The target is a DUF5659 domain-containing protein from Bacillota.

Target sequence: MQPFYIKSQRLAGFLMMRGFVLHSMKMDINSRRNIFLFTKSDELLEAIETYKQIKQTKEDATNGKSREIRTQN

Starting antibody Fv, numbered sequentially along each chain: VH: EVQLVESGGGLVQPGGSLRLSCAASGFTFSKASMHWVRQAPGKGLEWVGLIITNTGNTIYDPKFQDRATISADNSKNTAYLQMNSLRAEDTAVYYCARVKLITLSYWGQGTLVTVSS VL: DIQMTQSPSSLSASVGDRVTITCRASRDIYNDLNWYQQKPGKAPKVLIYYANHLQEGVPSRFSGSGSGTDYTLTISSLQPEDFATYYCLQNDRSPWTFGQGTKVEIK

Predicted structure:
């Protein structure tokens, strides 16, 4: 198994909802934050890309950037 | 084989405009995250913005948002960067790059834009 | 915006040396930290993604570590082809931001 460690709880939750298996969760001694273990795969990395696109769209909407489709210059 | 080829650079006067092209091949362009990154001579890398080609959604660094427009033509597998109101500090090599495996894994060779009078 | 502070700005090293380069983010970026190598006249090339994952085809002497706000690129035994400028990039949130770069020169 090739491990892939996720440091974001929200991302880990998104991946579990998409059907990826969370193998373990532990606290990193140095940062004191949870680490989430998944199996590395192309499908996992593509799902992470999808998450980041969704997250960016939501952050823009929250910050008043919901008119993101910019007109021409 | 993934290829990205920028074009449209050259000499431009201050206050002028230009449109850069990024011709892409070797992947499904219509399902891509395409980015523009620039680098002034002797300086570091600077992210300009992105387009999600399947939706047309764009995100910009705020410093460019009022004078840069990123677009894509999926029928031509080409992304574009339009820059207006150019200044000397916009002199840079402009790269297009594609996200694969959650980072900018594929880059073009860049096109030089020189802004001088 | 997330500021990325990269250090050192430059360093001189000999072939065989262990080299470390650090990036500090102005806030937690949850391992969304990538490392790039750039040689003069060339486009950047990705080395490490998501803090510590080696890109396919990149030599194993390159490794990444860190979490939270502090991240490190390590070259365990510097080779002649490793003299270049190295950049970190955070892509946790827009705008995506690079560190200012670290130039690694031959001693």
């Amino acid at each position: 198994m090739q491990p892939f460690y996720i440091k974001s709880q929200r991302l880990a939750g998104f991946l579990m909802m998409r059907g990826f298996v969370l193998h373990s969760m532990k606290m990193d001694i140095n940062s004191r934050r949870n680490i989430f273990l998944f199996t590395k795969s192309d499908e996992l990395l593509e799902a992470i890309e999808t998450y980041k696109q969704i997250k960016q769209t939501k952050e823009d909407a929250t910050n008043g950037k919901s008119r993101e489709i910019r007109t021409q210059n | 084989e993934v290829q990205l080829v920028e074009s449209g650079g050259g000499l431009v006067q201050p206050g002028g405009s230009l449109r850069l092209s990024c011709a892409a091949s070797g992947f499904t362009f219509s399902k891509a995250s395409m980015h523009w990154v620039r680098q002034a001579p002797g300086k570091g890398l600077e992210w300009v913005g992105l387009i999600i080609t399947n939706t047309g959604n764009t995100i910009y660094d705020p410093k460019f948002q009022d004078r840069a427009t990123i677009s894509a033509d999926n029928s031509k597998n080409t992304a574009y960067l339009q820059m207006n109101s150019l200044r000397a500090e916009d002199t840079a090599v402009y790269y297009c790059a594609r996200v694969k495996l959650i980072t900018l894994s594929y880059w073009g060779q860049g096109t030089l834009v020189t802004v001088s009078s | 915006d997330i500021q990325m502070t990269q250090s050192p700005s430059s360093l001189s090293a000999s072939v065989g040396d262990r080299v470390t380069i650090t990036c500090r983010a102005s806030r937690d970026i949850y391992n969304d930290l990538n490392w790039y190598q750039q040689k003069p006249g060339k486009a950047p090339k990705v080395l490490i993604y998501y803090a510590n994952h080696l890109q396919e085809g990149v030599p194993s002497r390159f490794s990444g570590s860190g979490s939270g706000t502090d991240y490190t690129l390590t070259i365990s035994s510097l080779q002649p082809e490793d003299f270049a400028t190295y950049y970190c990039l955070q892509n946790d949130r827009s705008p995506w931001t690079f560190g200012q770069g670290t130039k690694v020169e031959i001693k």

All structures and binding outcomes described here come from computation, not from measurement.

## Variant 1: VL S94D

VL S94, in CDR-L3, forms a hydrogen bond with target Q56. With S94D, the antibody is expected to be a weaker binder, and the parent sequence stays as it is.

The variant cannot be placed reliably on the target, so its contacts are unknown. Q56 lies about one helical turn from the target's acidic E59 and D60, which may repel an added negative charge.

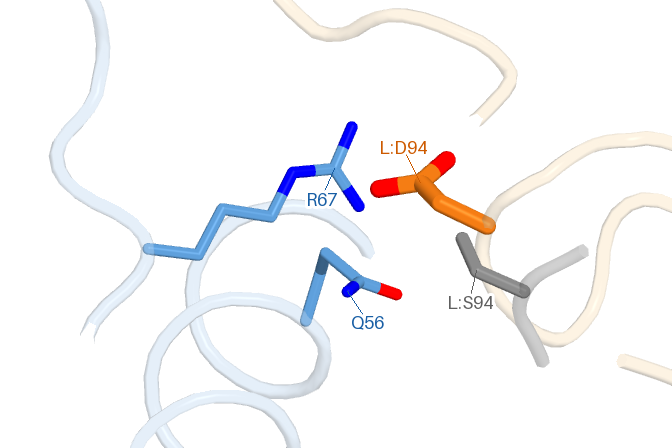
VL S94D near target Q56 and R67, with the old side chain in gray, the new one in orange and target residues in blue. Throughout, dashed lines are the polar contacts of just the one model drawn; some don't hold up in repeat predictions, and the text doesn't count them.

## Variant 2: VH I59Q

VH I59, in CDR-H2, rests against target Q56 and D60. I59Q makes no clear difference to predicted binding and is not carried forward.

Glutamine still meets Q56 but loses D60, and elsewhere the hydrogen bond from VL Y50 to the target K7 backbone disappears. This polar stretch of helix seems to accept a polar neighbor as readily as a hydrophobic one.

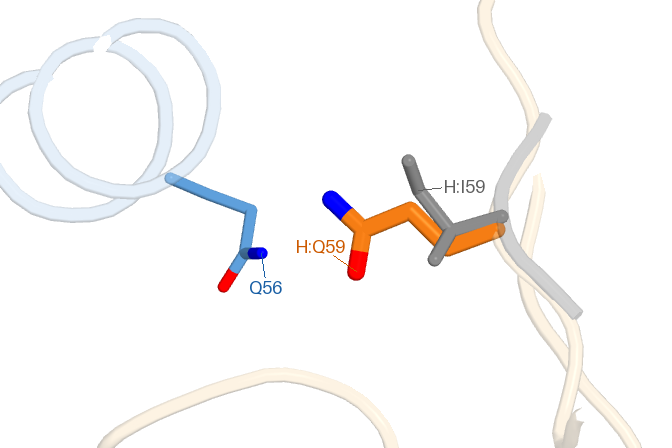
VH I59Q beside target Q56, with the old binder superimposed on the new pose.

## Variant 3: VL Y50I

VL Y50, in CDR-L2, lies against target F4 and I6 and hydrogen-bonds to the backbone of K7. A weaker binder is expected from Y50I, so tyrosine stays.

No dependable binding orientation emerges. Isoleucine is hydrophobic, but it lacks both the flat ring and the hydroxyl. The ring may be the greater loss, since variant 2 gives up the hydrogen bond at no clear cost.

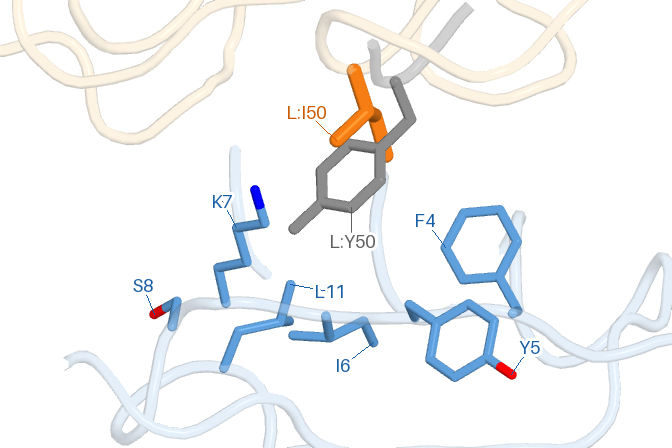
VL Y50I with target F4, Y5, I6, K7, S8 and L11.

## Variant 4: VH G56F and I102W, VL D32S and H53V

VH G56 in CDR-H2 only grazes target I69, while VH I102 in CDR-H3 sits against target I48 and E49 and makes a backbone hydrogen bond to E49. VL D32 in CDR-L1 forms a salt bridge with target K52, and VL H53 in CDR-L2 touches target F4. With VH G56F and I102W and VL D32S and H53V, the design is expected to be a weaker binder. All four mutations are dropped.

The modelled complex is too uncertain to interpret. Tryptophan could crowd the target helix, serine cannot form the salt bridge, and replacing glycine may strain a loop, but none of these effects is tested alone.

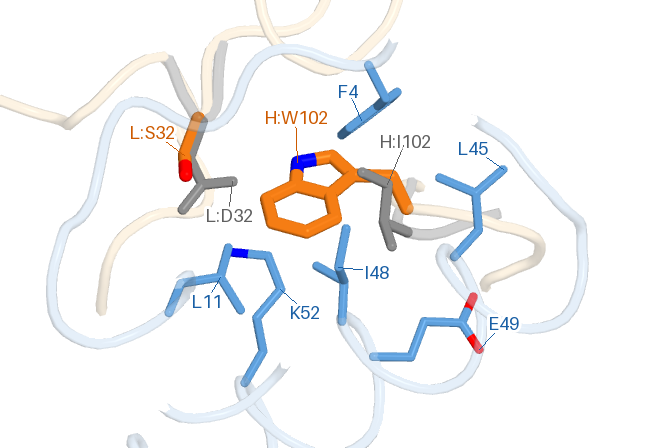
VH I102W and VL D32S with target F4, L11, L45, I48, E49 and K52, the variant superimposed on the earlier design's pose.

## Variant 5: VL D28P, D32N, N91D and S94R

In CDR-L1, VL D28 and D32 form salt bridges with target R33 and K52, respectively. In CDR-L3, VL N91 has a backbone hydrogen bond with K52, and VL S94 bonds to target Q56. Combining D28P, D32N, N91D and S94R gives a binder expected to be about as strong as the parent sequence, which is retained.

VL P28 has no lasting contact. VL N32 hydrogen-bonds to K52, while VL D91 takes over the salt bridge and makes a backbone hydrogen bond with Q56. VL R94 contacts Q56, pairs with target D60 and makes a backbone hydrogen bond with target K65. Other contacts shift too, and gains and losses plausibly cancel. Notice that K52 still has an acidic partner, supplied by a different loop.

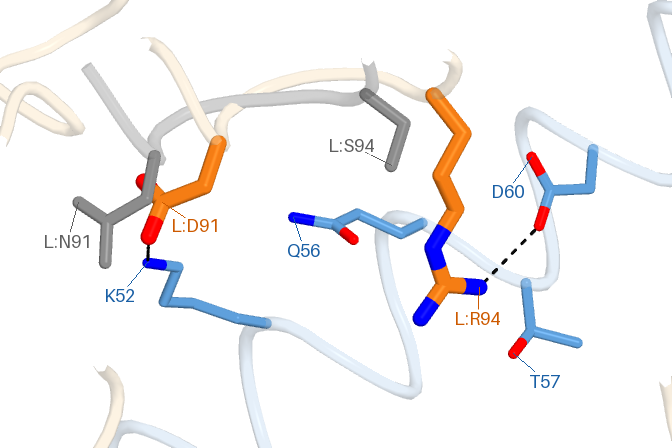
VL S94R and N91D with target K52, Q56, T57 and D60.

## Variant 6: VL R93K

VL R93, in CDR-L3, makes only glancing contact with target Q56 and E59. The R93K variant is expected to be a stronger binder and becomes the parent sequence.

Lysine keeps the positive charge and just brushes E59, while a hydrogen bond appears between VH N57 and target T57. The slimmer side chain may let the loops settle differently, but its own contacts do not explain the gain.

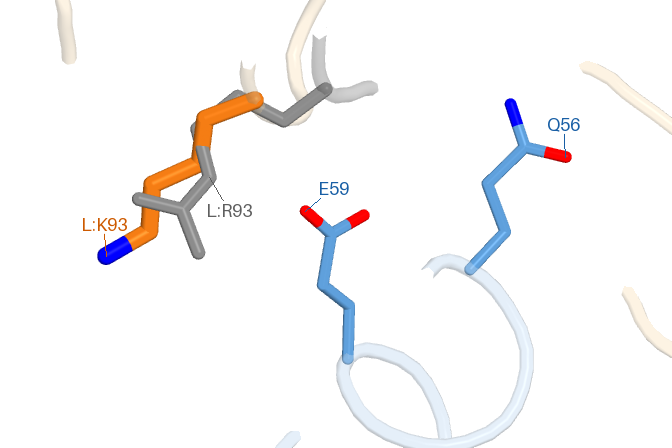
VL R93K beside target Q56 and E59.

## Variant 7: VH L101R

VH L101, in CDR-H3, leans on target L45 and makes a backbone hydrogen bond to target E49. L101R is expected to yield a much stronger binder, and it joins the parent sequence.

Arginine preserves both interactions. Elsewhere, VL Y30 now touches target K7, and VL H53 hydrogen-bonds to target K40. Arginine has a hydrocarbon stem that can cover L45 as leucine does, and its positive tip probably suits the nearby acidic target residues D42, E46 and E49.

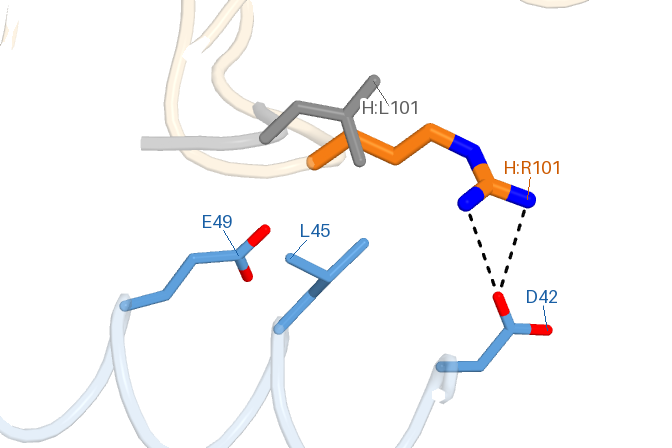
VH L101R with target D42, L45 and E49.

## Variant 8: VH N57V

VH N57, in CDR-H2, has only light contact with target T57 and D60 in the current parent sequence. The expectation for N57V is a stronger binder, so valine is carried forward.

Valine settles against both residues, although a salt bridge between VL D92 and target K55 is lost. A compact side chain branched at the beta carbon probably fits this helix surface more closely than asparagine.

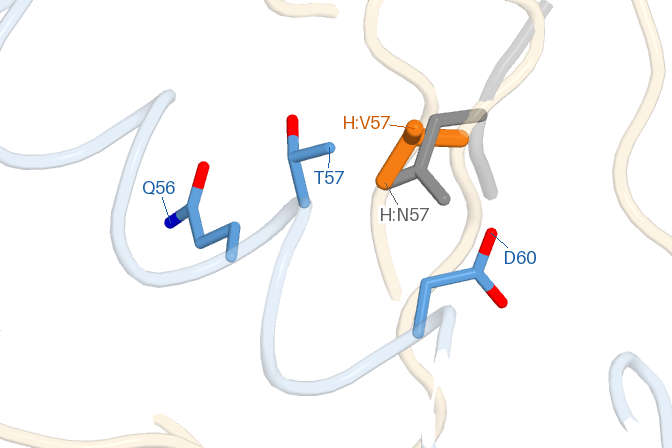
VH N57V with target Q56, T57 and D60.

## Variant 9: VH I52L, VL N31D, N91T and S94T

VH I52 in CDR-H2 contacts target Q53, and VL N31 in CDR-L1 lies against target K7. VL N91 has its backbone hydrogen bond with target K52, while VL S94 now bonds to target E59. Together, VH I52L and VL N31D, N91T and S94T are expected to make a stronger binder. All four enter the parent sequence.

Each position keeps its partner, and VL D31 adds a salt bridge with K7, while VL Y30 loses touch with that lysine. The new charge pair is a tempting explanation, but this variant cannot assign the gain to any one mutation.

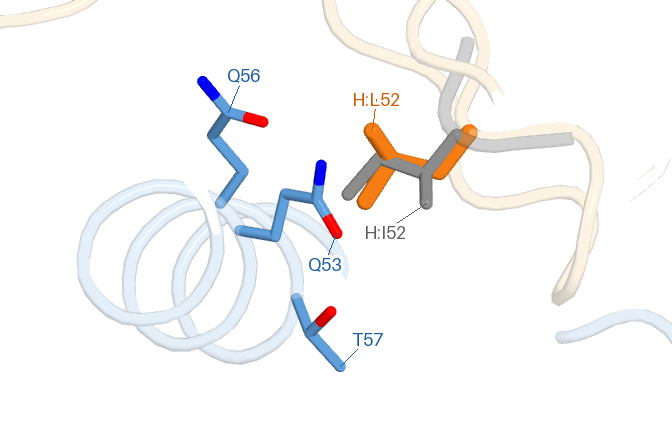
VH I52L with target Q53, Q56 and T57.

## Variant 10: VH S33H, V57H and I102Y, VL D32E

VH S33 in CDR-H1 skims target Q53, and VH V57 rests on target T57 and D60. VH I102 covers target L45, I48 and E49, with its backbone bond to E49, and VL D32 pairs with target K52. The combination of VH S33H, V57H and I102Y with VL D32E is expected to be a far weaker binder and is discarded.

No trustworthy arrangement of the complex is found. Every mutation enlarges a side chain, so crowding is plausible. Like variant 4, this one puts an aromatic ring at VH 102 and alters VL D32, which casts suspicion on both changes without isolating either.

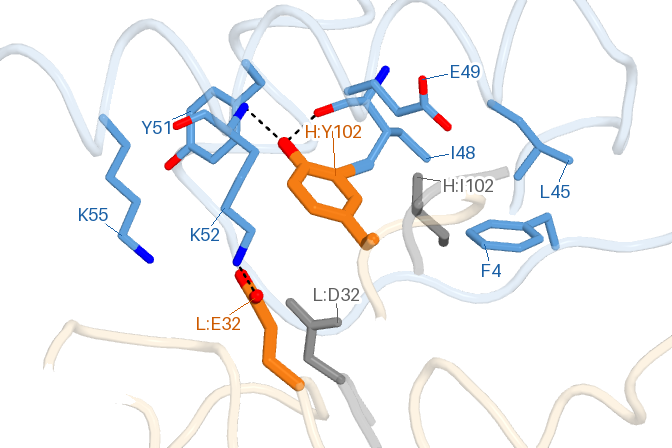
VH I102Y and VL D32E with target F4, L45, I48, E49, Y51, K52 and K55.

## Variant 11: VH V57T

VH V57 sits against target T57 and D60. With V57T, predicted binding is essentially unchanged, and the parent sequence keeps valine.

Threonine holds both contacts and adds a hydrogen bond to target T57, while VH T58 gains a backbone hydrogen bond with D60. Valine and threonine have nearly the same shape, which suggests that fit matters more here than polarity. New hydrogen bonds may only repay the cost of displacing water.

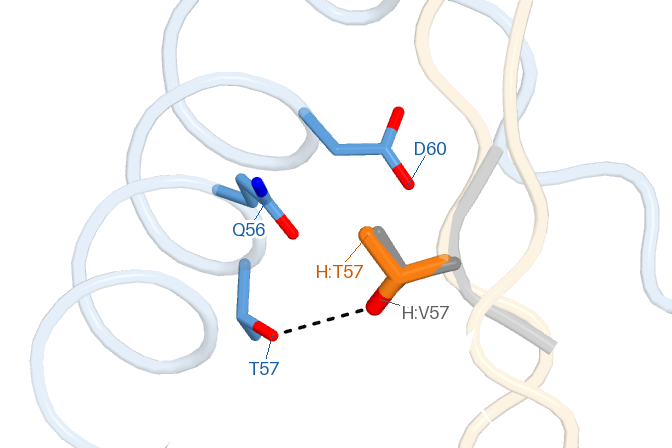
VH V57T with target Q56, T57 and D60.

## Variant 12: VH T55P

VH T55, in CDR-H2, has no persistent contact with the target. The T55P variant is expected to be neither a stronger nor a weaker binder, and it is not kept.

Proline makes no lasting contact either. The loop apparently tolerates a more rigid backbone here without benefiting from it.

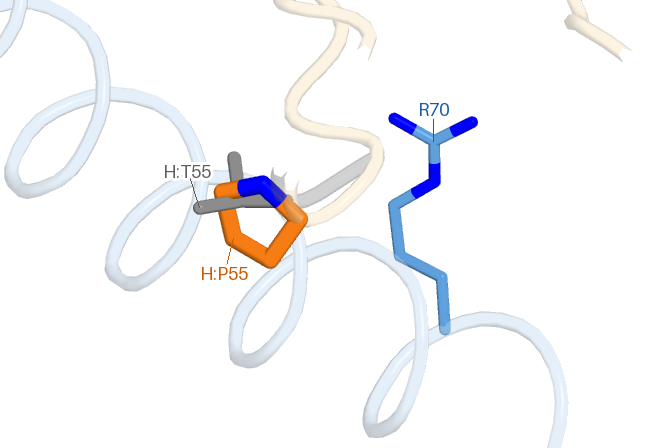
VH T55P shown with target R70.

## Variant 13: VL D31G

VL D31 lies against target K7 and forms a salt bridge with it. D31G is expected to bind about as well as the parent sequence, so aspartate remains.

Glycine scarcely reaches K7. VL Y50 regains its hydrogen bond to the K7 backbone and VL S67 bonds to target D28 and N30, while some contacts with target K40 and K65 are lost. The salt bridge thus appears dispensable, perhaps because these rearrangements compensate. That weakens it as the explanation for variant 9.

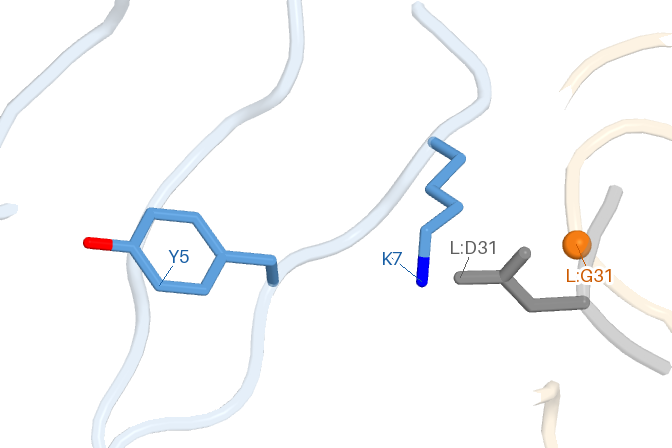
VL D31G beside target Y5 and K7.

## Variant 14: VL T91S

VL T91 makes a backbone hydrogen bond with target K52. Expected binding holds level with T91S, and the parent sequence is unchanged.

Serine keeps the bond, as asparagine does in earlier designs. An interaction made through the backbone probably depends little on threonine's extra methyl group.

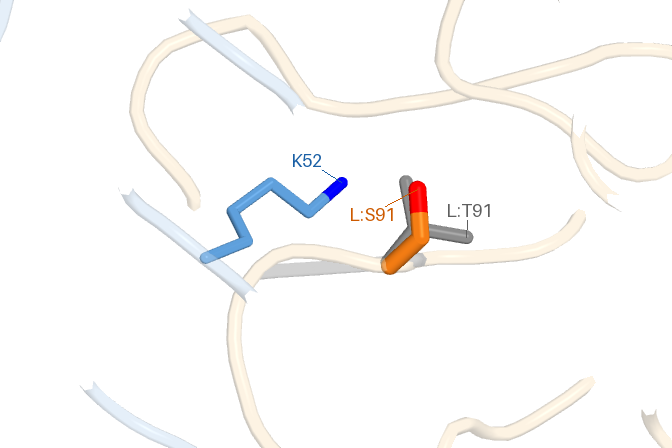
VL T91S beside target K52.

## Variant 15: VH L52I

VH L52 rests against target Q53, and L52I restores the starting residue. The result is expected to be a binder of similar strength, so leucine stays.

Isoleucine also meets Q53, while VH Y60 loses contact with target K65. Either isomer seems adequate, making VH I52L unlikely to account for the gain in variant 9 by itself.

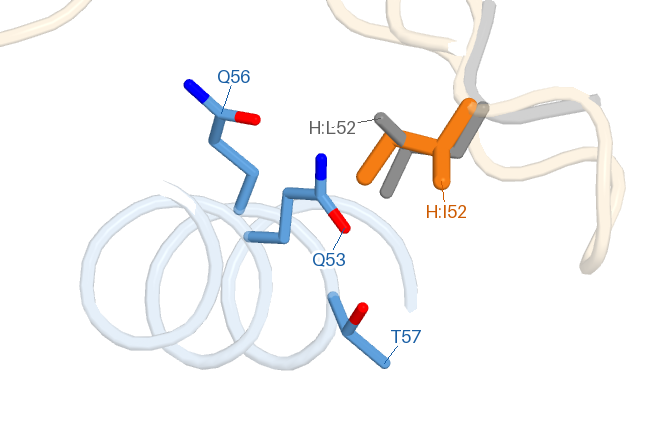
VH L52I with target Q53, Q56 and T57.

## The resulting design

The best design overall is variant 9, which carries VH I52L, N57V and L101R and VL N31D, N91T, R93K and S94T. It is expected to be a much stronger binder than the starting antibody, and its interface is modelled with confidence.

Final sequence: VH: EVQLVESGGGLVQPGGSLRLSCAASGFTFSKASMHWVRQAPGKGLEWVGLILTNTGVTIYDPKFQDRATISADNSKNTAYLQMNSLRAEDTAVYYCARVKRITLSYWGQGTLVTVSS VL: DIQMTQSPSSLSASVGDRVTITCRASRDIYDDLNWYQQKPGKAPKVLIYYANHLQEGVPSRFSGSGSGTDYTLTISSLQPEDFATYYCLQTDKTPWTFGQGTKVEIK

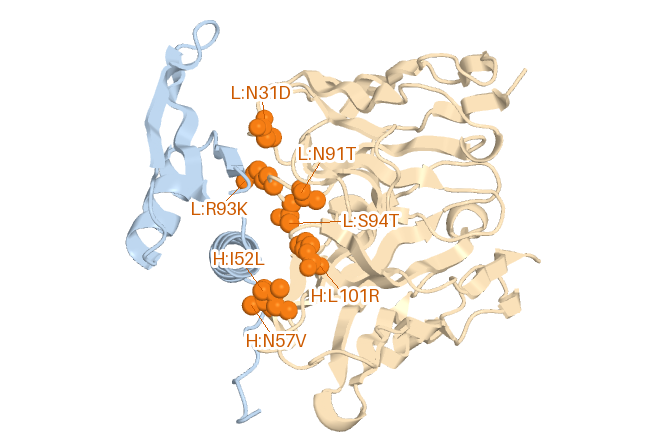
The whole final complex, with the target in pale blue, the binder in pale orange and side chains that differ from the start as orange spheres.

## What the target wants from a binder

The predictions favor a binder that follows the target's helical surface from D42 to D60 while covering the strand at F4 and I6. At VH 101 they favor arginine, the single mutation with the largest predicted gain, which covers target L45 and, in the final model, forms a salt bridge with target D42. Beside it, VH I102 fits against L45, I48 and E49, and both residues make backbone hydrogen bonds with E49. Farther along, target T57 and D60 suit valine or threonine at VH 57, and target Q53 accepts leucine or isoleucine at VH 52.

In VL, the predictions favor tyrosine at 50 against F4 and I6, and lysine over arginine at 93. Target K52 has an aspartate partner in every well-defined complex, usually VL D32. Threonine or serine serves at VL 91, and either can bond to target E59 from VL 94. The aspartates at VL 28 and 31 complement target R33 and K7 but appear replaceable.

The predictions argue against aspartate at VL 94 and isoleucine at VL 50. Less certainly, because these mutations are tested only in groups, they discourage large aromatic residues at VH 102 and serine or glutamate at VL 32.